The target was bacterial ribosome-binding factor A.

Target sequence: MESNRQKKISKILQQDLADILQGAARKGGLKGIIISVSKVSVTTDLSIAKVYLSVFPSGKADEILAGIKANTPLIKHEVSQRTKNQLRRTPNFMFFIDDSLDYIEKIDKSLKGIDNPINP

Starting nanobody, numbered sequentially along the chain: EVQLVESGGGVVQPGRSLRLSCAASGFPILFFPMHWVRQAPGKGLEWIGNIAMFGTIVYNPSLKSLVTISRDDSTNTLYLQMNSLRAEDTAIYYCARSYTLSTDPRLFDYWGKGTLVTVSS

A model of the two together, with the target as the first chain:
Amino acid sequence: MESNRQKKISKILQQDLADILQGAARKGGLKGIIISVSKVSVTTDLSIAKVYLSVFPSGKADEILAGIKANTPLIKHEVSQRTKNQLRRTPNFMFFIDDSLDYIEKIDKSLKGIDNPINP
Amino acid sequence: EVQLVESGGGVVQPGRSLRLSCAASGFPILFFPMHWVRQAPGKGLEWIGNIAMFGTIVYNPSLKSLVTISRDDSTNTLYLQMNSLRAEDTAIYYCARSYTLSTDPRLFDYWGKGTLVTVSS
Repeated sequence: MESNRQKKISKILQQDLADILQGAARKGGLKGIIISVSKVSVTTDLSIAKVYLSVFPSGKADEILAGIKANTPLIKHEVSQRTKNQLRRTPNFMFFIDDSLDYIEKIDKSLKGIDNPINP
Repeated sequence: EVQLVESGGGVVQPGRSLRLSCAASGFPILFFPMHWVRQAPGKGLEWIGNIAMFGTIVYNPSLKSLVTISRDDSTNTLYLQMNSLRAEDTAIYYCARSYTLSTDPRLFDYWGKGTLVTVSS
């Protein structure tokens, strides 16, 4: 159960991280790749923020996640500069892939397969 | 498949400049720390510098005045500009990728085969 303060911080971080990550991808000419932040969850002591990323196309997700993890200190610094008037300290980030779109695709394929077993 | 291919090495006179290229494939270099490392004959690996996300560049302090690192994300290519070359700059030059901002070459996960630079009269 998140407090109102945790929810407010999560929304601030979600917006800043989305701007930072998609901005970096646009500067790099990665026009076929979309990076979004689907959720940020901050711990009760506000020390850790769990960041869930959505990457399209999904086949690129693991490599992009690895790269984002490699740059975590720089991403934290960028966020801290944007939020220094709102937060005294920027949480430490942990990054994950949100695979909700992959789950939806798996359900679609399973429903199509269910149709086939009855109608050979 | 991840591949790194260096080019631009050769024989060059002292005092001249040279630009090395590293063509990367299989991953977007924008999202990874990318490094230049060299190994002079009979010596260990010497880290030259890196470029990371957001264009952040860090140089080995002993080489900072002699080198410039850049990249072109649209061609997925890393560059090393070397100026005022000296005989002691003779080495095999490698590009490498890492999963962290560490400068320890033992922690780099993919390497090119290297390109030889010989600085000789």

All structures and binding outcomes here were computed predictions, and none was measured in an assay.

## Arg97→Phe

I'd call Arg97→Phe, in the binder's CDR3, a loser for predicted binding compared with the starting design, the first incumbent. Arginine had formed a salt bridge with target Glu63, which an uncharged ring cannot do. That loss may explain why the mutant could not be placed on the target with confidence.

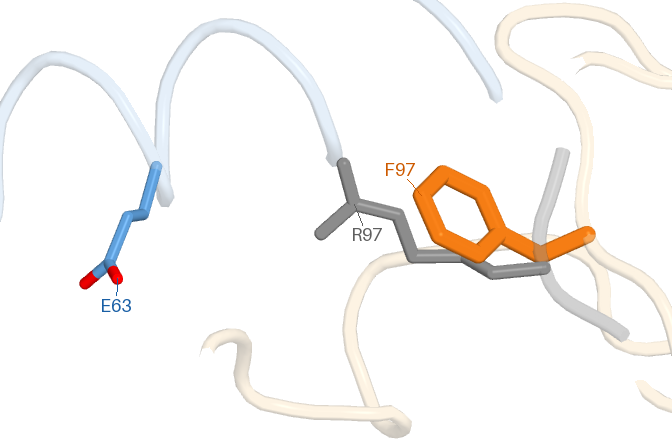
Arg97→Phe beside target Glu63, with the old side chain gray, the new one orange and the target blue. These views use one predicted model apiece and draw its polar contacts as dashes; the text goes by what most predictions agree on, which may be fewer bonds.

## Phe32→Lys

The predicted effect of Phe32→Lys on binding was detrimental. This CDR1 ring had rested against Glu63, Ala66 and Gly67 on a target helix, whereas the mutant had no reliable pose. Alanine and glycine leave a shallow surface that probably suited a flat ring better than a flexible, charged chain.

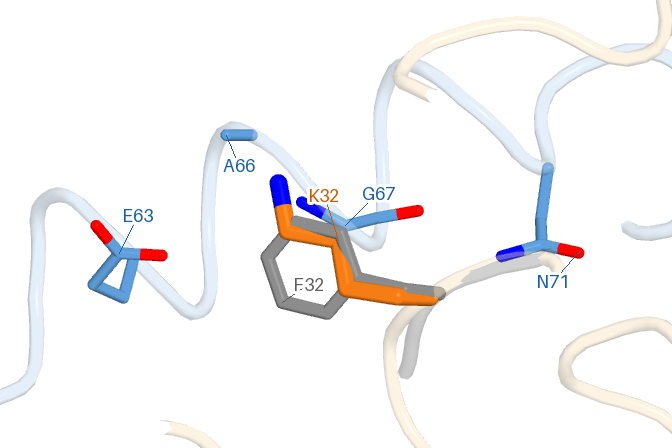
Phe32→Lys laid onto the earlier design's pose, near target Glu63, Ala66, Gly67 and Asn71.

## Phe32→Asn

Phe32→Asn came out as probably looser than the incumbent in the prediction. Again no convincing complex emerged. Since a neutral amide also failed here, the likely problem was the missing hydrophobic ring more than lysine's charge.

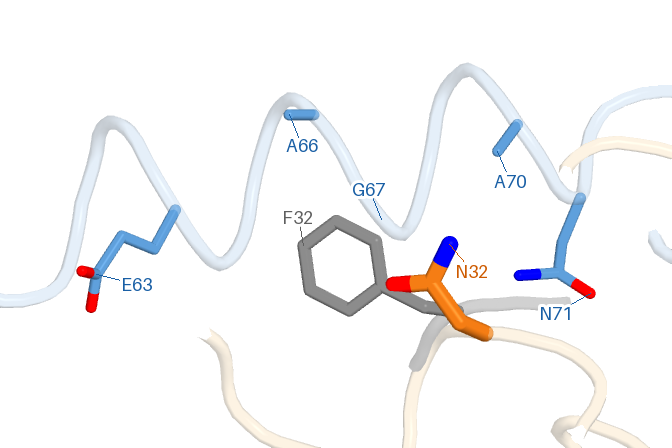
Phe32→Asn with target Glu63, Ala66, Gly67, Ala70 and Asn71.

## Ala52→Gly

I'd count Ala52→Gly, in CDR2, as a loss for modelled binding. Alanine had only grazed target Asn71 and Leu74, so its contacts hardly explained the mutant's uncertain placement. Glycine may have made the loop too flexible to present its neighbours well.

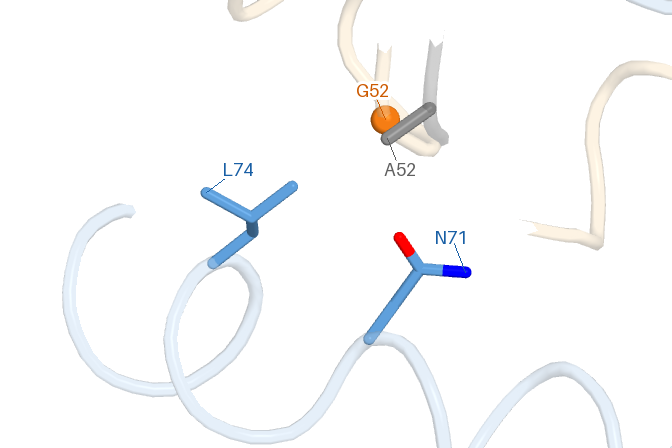
Ala52→Gly near target Asn71 and Leu74.

## Phe54→Asn

The effect of Phe54→Asn on computed binding was unfavorable. The CDR2 phenylalanine had nestled against target Ile20, Leu74, Ile75 and Glu78, and without it no dependable pose was found. A short polar side chain was presumably a poor partner for this largely hydrophobic helical patch.

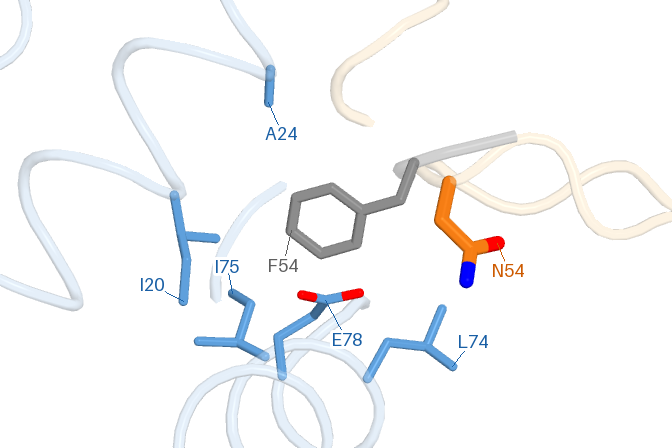
Phe54→Asn among target Ile20, Ala24, Leu74, Ile75 and Glu78.

## Thr100→Ser

Thr100→Ser was probably indistinguishable from the incumbent in predicted binding. Both residues merely brushed target Ala70 from CDR3, suggesting that threonine's extra methyl group contributed little. The substitution was not kept, and the starting design remained the incumbent.

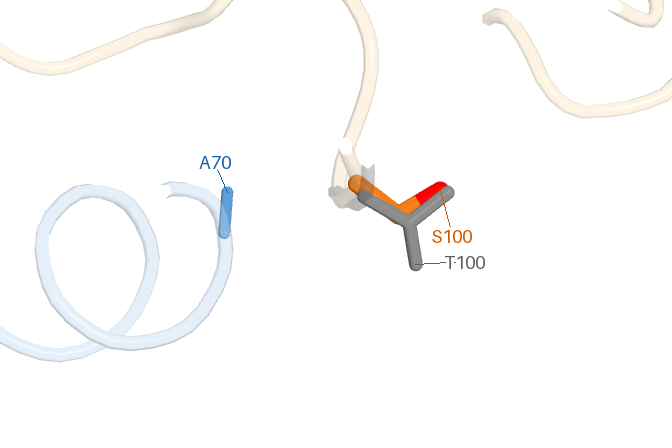
Thr100→Ser beside target Ala70.

## Pro28→Tyr

I'd call Pro28→Tyr, in CDR1, a big winner for predicted binding, and the mutant became the incumbent. Proline had contacted only target Leu30. Tyrosine kept that contact, reached target Ile33, Lys60 and Glu63, and made a backbone hydrogen bond to Glu63. Its large ring plausibly helped by spanning hydrophobic loop residues and the nearby helix.

Elsewhere, binder Met53 gained a contact with target Ile68 as binder Phe31 lost its own. The salt bridge from binder Arg97 to Glu63 also disappeared, so it seemed dispensable in this arrangement.

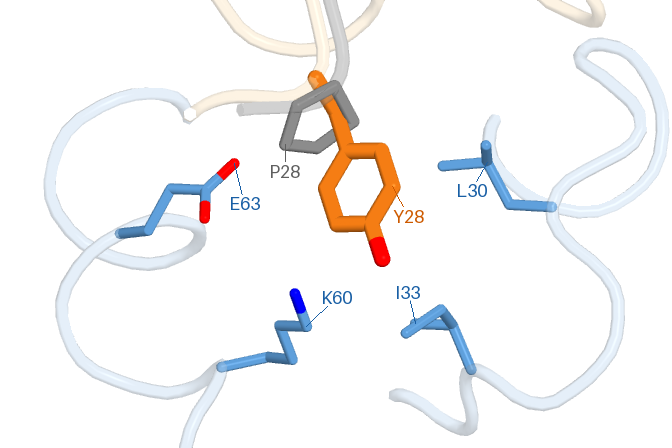
Pro28→Tyr with target Leu30, Ile33, Lys60 and Glu63.

## Phe54→Met

The predicted effect of Phe54→Met on binding was severely detrimental. In the new incumbent, the ring lay against target Ile20, Ala24, Leu74, Ile75 and Glu78, but the mutant's position was unresolved. Taken with the asparagine result, this suggested that the patch needed a broad, rigid ring as well as hydrophobicity.

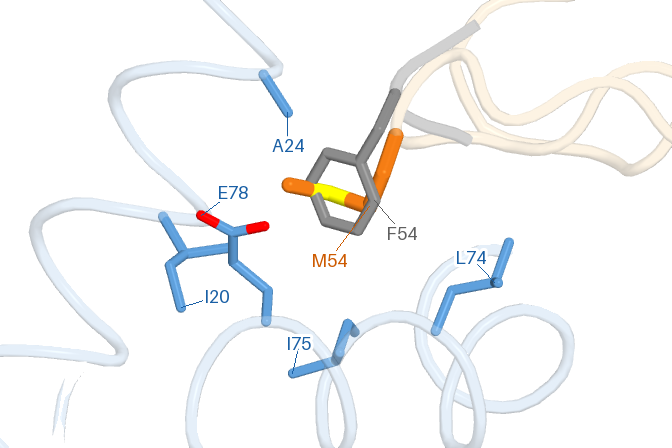
Phe54→Met among target Ile20, Ala24, Leu74, Ile75 and Glu78.

## Tyr99→Leu

Tyr99→Leu registered as probably tighter than the incumbent in the prediction, and was carried forward alongside Tyr28. Before and after, this CDR3 position made only glancing contact with target Ala70. The contacts did not explain the gain.

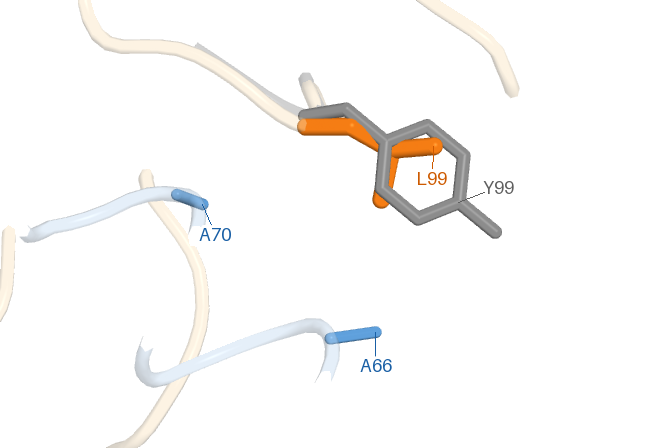
Tyr99→Leu near target Ala66 and Ala70.

## Leu30→Ile

I'd call Leu30→Ile, in the binder's CDR1, a heavy loser for predicted binding. Leucine had touched Ala24 and Leu30 of the target. Isoleucine met only target Gly28, although binder Phe31 picked up target Ala25. The isomers are equal in size, but isoleucine branches closer to the backbone, which probably directed its bulk away from leucine's partners.

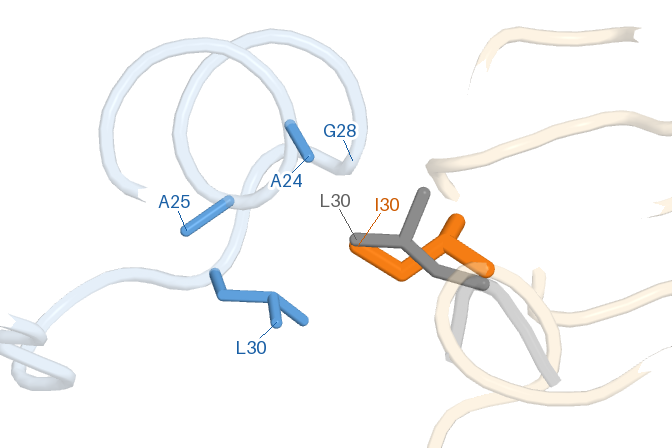
Binder Leu30→Ile with target Ala24, Ala25, Gly28 and Leu30.

## Phe31→His

The effect of Phe31→His on modelled binding was strongly detrimental. This CDR1 phenylalanine had sat among target Leu30, Ile35 and Ile64, with a backbone hydrogen bond to Asn71. The mutant gave no trustworthy pose. Histidine is aromatic too, but smaller and more polar, and likely matched those aliphatic side chains poorly.

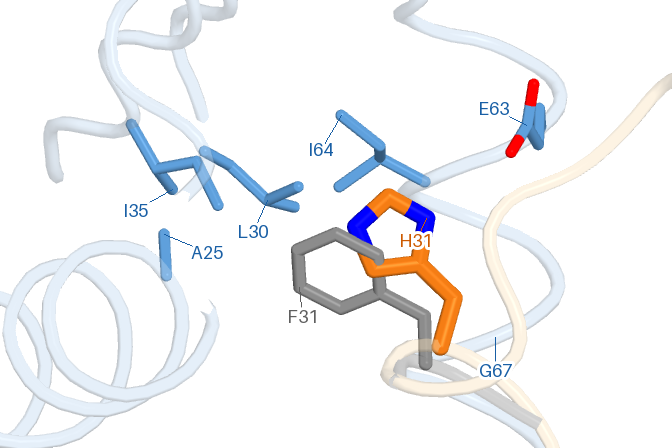
Phe31→His laid onto the earlier design's pose, with target residues including Leu30, Ile35 and Ile64.

## Tyr28→Phe

Tyr28→Phe was predicted to bind far more loosely than the incumbent. Phenylalanine retained target Leu30 and Ile33 and the backbone hydrogen bond to Glu63, but lost Lys60. Binder Met53 also parted from target Ile68. As only a hydroxyl had been removed, that group appeared important, perhaps for extending the side chain to Lys60.

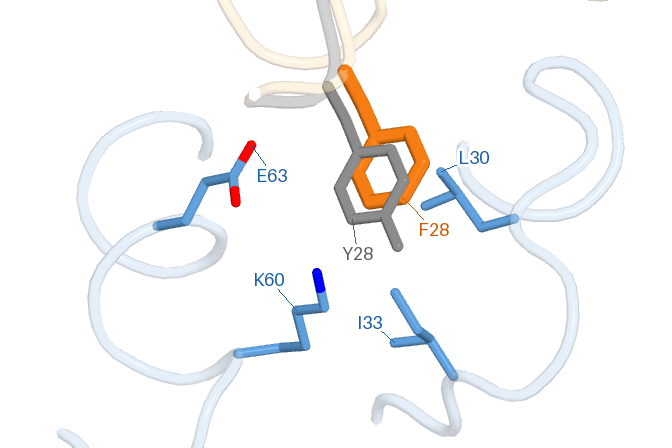
Tyr28→Phe with target Leu30, Ile33, Lys60 and Glu63.

## Tyr28→Asn

I'd rate Tyr28→Asn a major loss for computed binding. Where tyrosine had spanned target Leu30, Ile33 and Lys60, asparagine left the binder without a well-defined placement. It offered a polar tip, but probably lacked the reach and hydrophobic surface to cover that stretch.

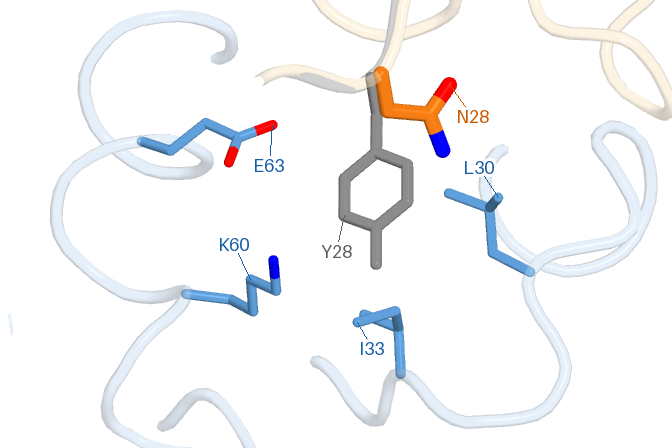
Tyr28→Asn laid onto the earlier design's pose, near target Leu30, Ile33, Lys60 and Glu63.

## Tyr28→Arg

The predicted effect of Tyr28→Arg on binding was very unfavorable. Arginine held on to target Leu30 and the backbone hydrogen bond to Glu63 but gave up Ile33 and Lys60, while binder Leu30 gained target Gly28. Length apparently could not replace the phenol ring, and a positive charge may have been unwelcome near Lys60.

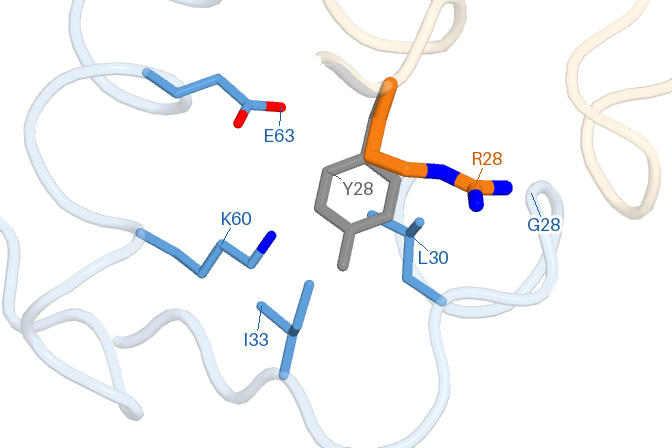
Tyr28→Arg with target Gly28, Leu30, Ile33, Lys60 and Glu63.

## Phe31→Trp

Phe31→Trp was modelled as probably looser than the incumbent. Tryptophan preserved all of phenylalanine's contacts and added target Ala25 and Ile68, but binder Phe54 lost target Ala24. The larger ring may have disturbed neighbouring packing, a reminder that more contacts at one position need not improve the whole interface.

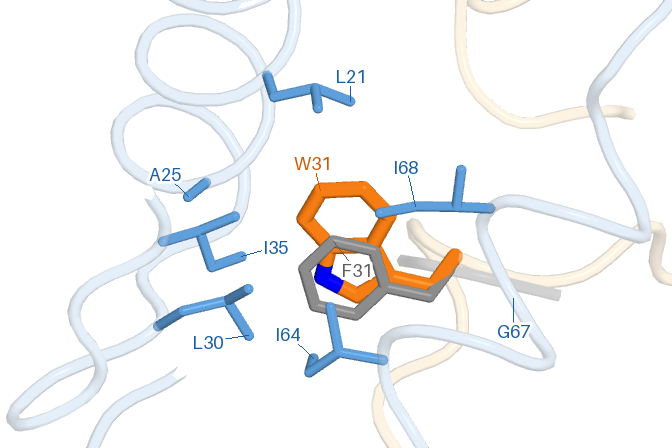
Phe31→Trp among target residues including Ala25, Leu30, Ile35, Ile64 and Ile68.

## Leu30→Val

I'd call binder Leu30→Val a loser for predicted binding, though by less than isoleucine. Valine kept target Leu30 but exchanged Ala24 for Gly28, and binder Phe31 again gained target Ala25. Both β-branched replacements had lost Ala24, suggesting that leucine's shape was what reached it.

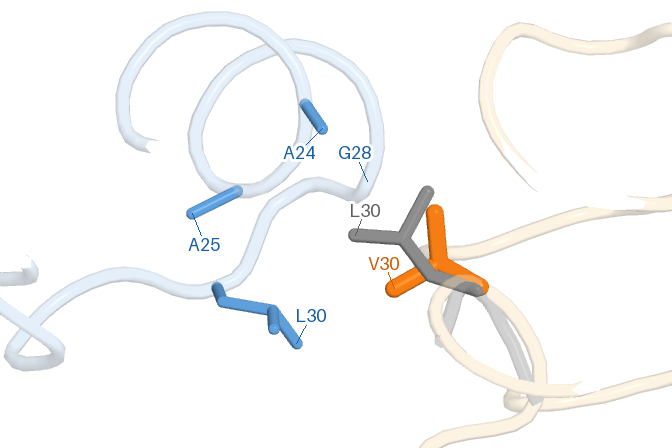
Binder Leu30→Val with target Ala24, Ala25, Gly28 and Leu30.

## Met53→Leu

The effect of Met53→Leu on predicted binding was neutral, and the incumbent kept methionine. Leucine maintained this CDR2 position's packing against target Asn71 and Ile75 and its backbone hydrogen bond to Asn71, losing only Ile68. That contact seemed to matter little when a similarly sized hydrophobic residue preserved the rest.

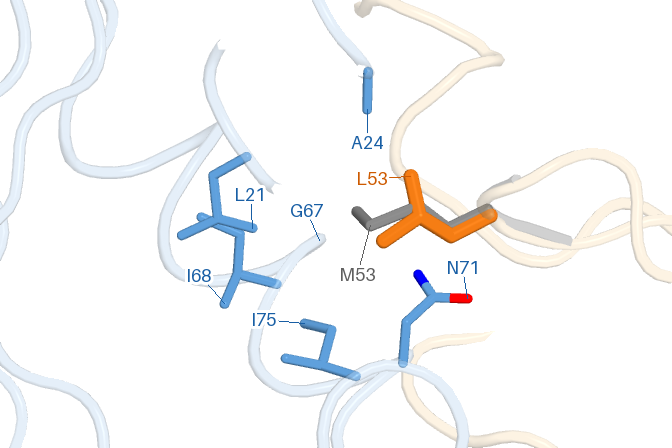
Met53→Leu with target residues including Ile68, Asn71 and Ile75.

## Ser98→Tyr

Ser98→Tyr came out as probably much looser than the incumbent in the prediction. The CDR3 serine had scarcely reached target Ala70, so lost contacts could not explain why the mutant found no clear pose. A bulky ring may have distorted the loop.

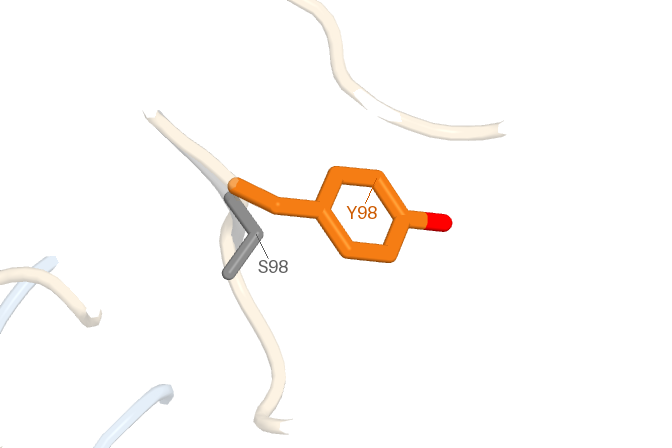
Ser98→Tyr, with no target residue close enough to be drawn.

## What the predictions favored

The best design carried Pro28→Tyr/Tyr99→Leu. It had a confidently modelled interface and was predicted to bind far better than the start.

Final sequence: EVQLVESGGGVVQPGRSLRLSCAASGFYILFFPMHWVRQAPGKGLEWIGNIAMFGTIVYNPSLKSLVTISRDDSTNTLYLQMNSLRAEDTAIYYCARSLTLSTDPRLFDYWGKGTLVTVSS

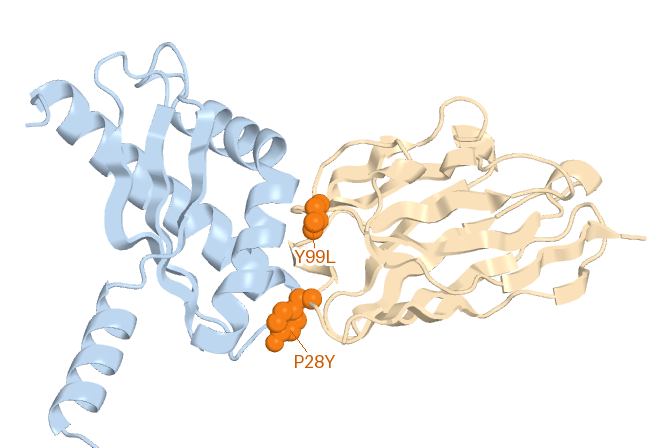
The final complex, with the target pale blue, the binder pale orange and the Pro28→Tyr/Tyr99→Leu side chains as orange spheres.

The predictions favored a largely hydrophobic interface carried by CDR1 and CDR2. In CDR1, they preferred tyrosine at 28 to span target Leu30, Ile33 and Lys60, and leucine at 30 to reach target Ala24. Phenylalanine did best at binder position 31, against target Leu30, Ile35 and Ile64, and at 32, over target Ala66 and Gly67. In CDR2, position 54 favored phenylalanine against target Ile20, Leu74 and Ile75, while 53 accepted methionine or leucine. Backbone hydrogen bonds to target Glu63 and Asn71 accompanied this packing. At the binder's margin, leucine beat tyrosine at 99, and threonine or serine served at 100.

The binder substitutions to avoid were polar or charged replacements for those three phenylalanines, glycine at 52, phenylalanine at 97 and tyrosine at 98. Even conservative changes were costly in prediction where the fit appeared closest: removing the hydroxyl at 28, β-branching at 30, enlarging the ring at 31, or trading it for a flexible chain at 54.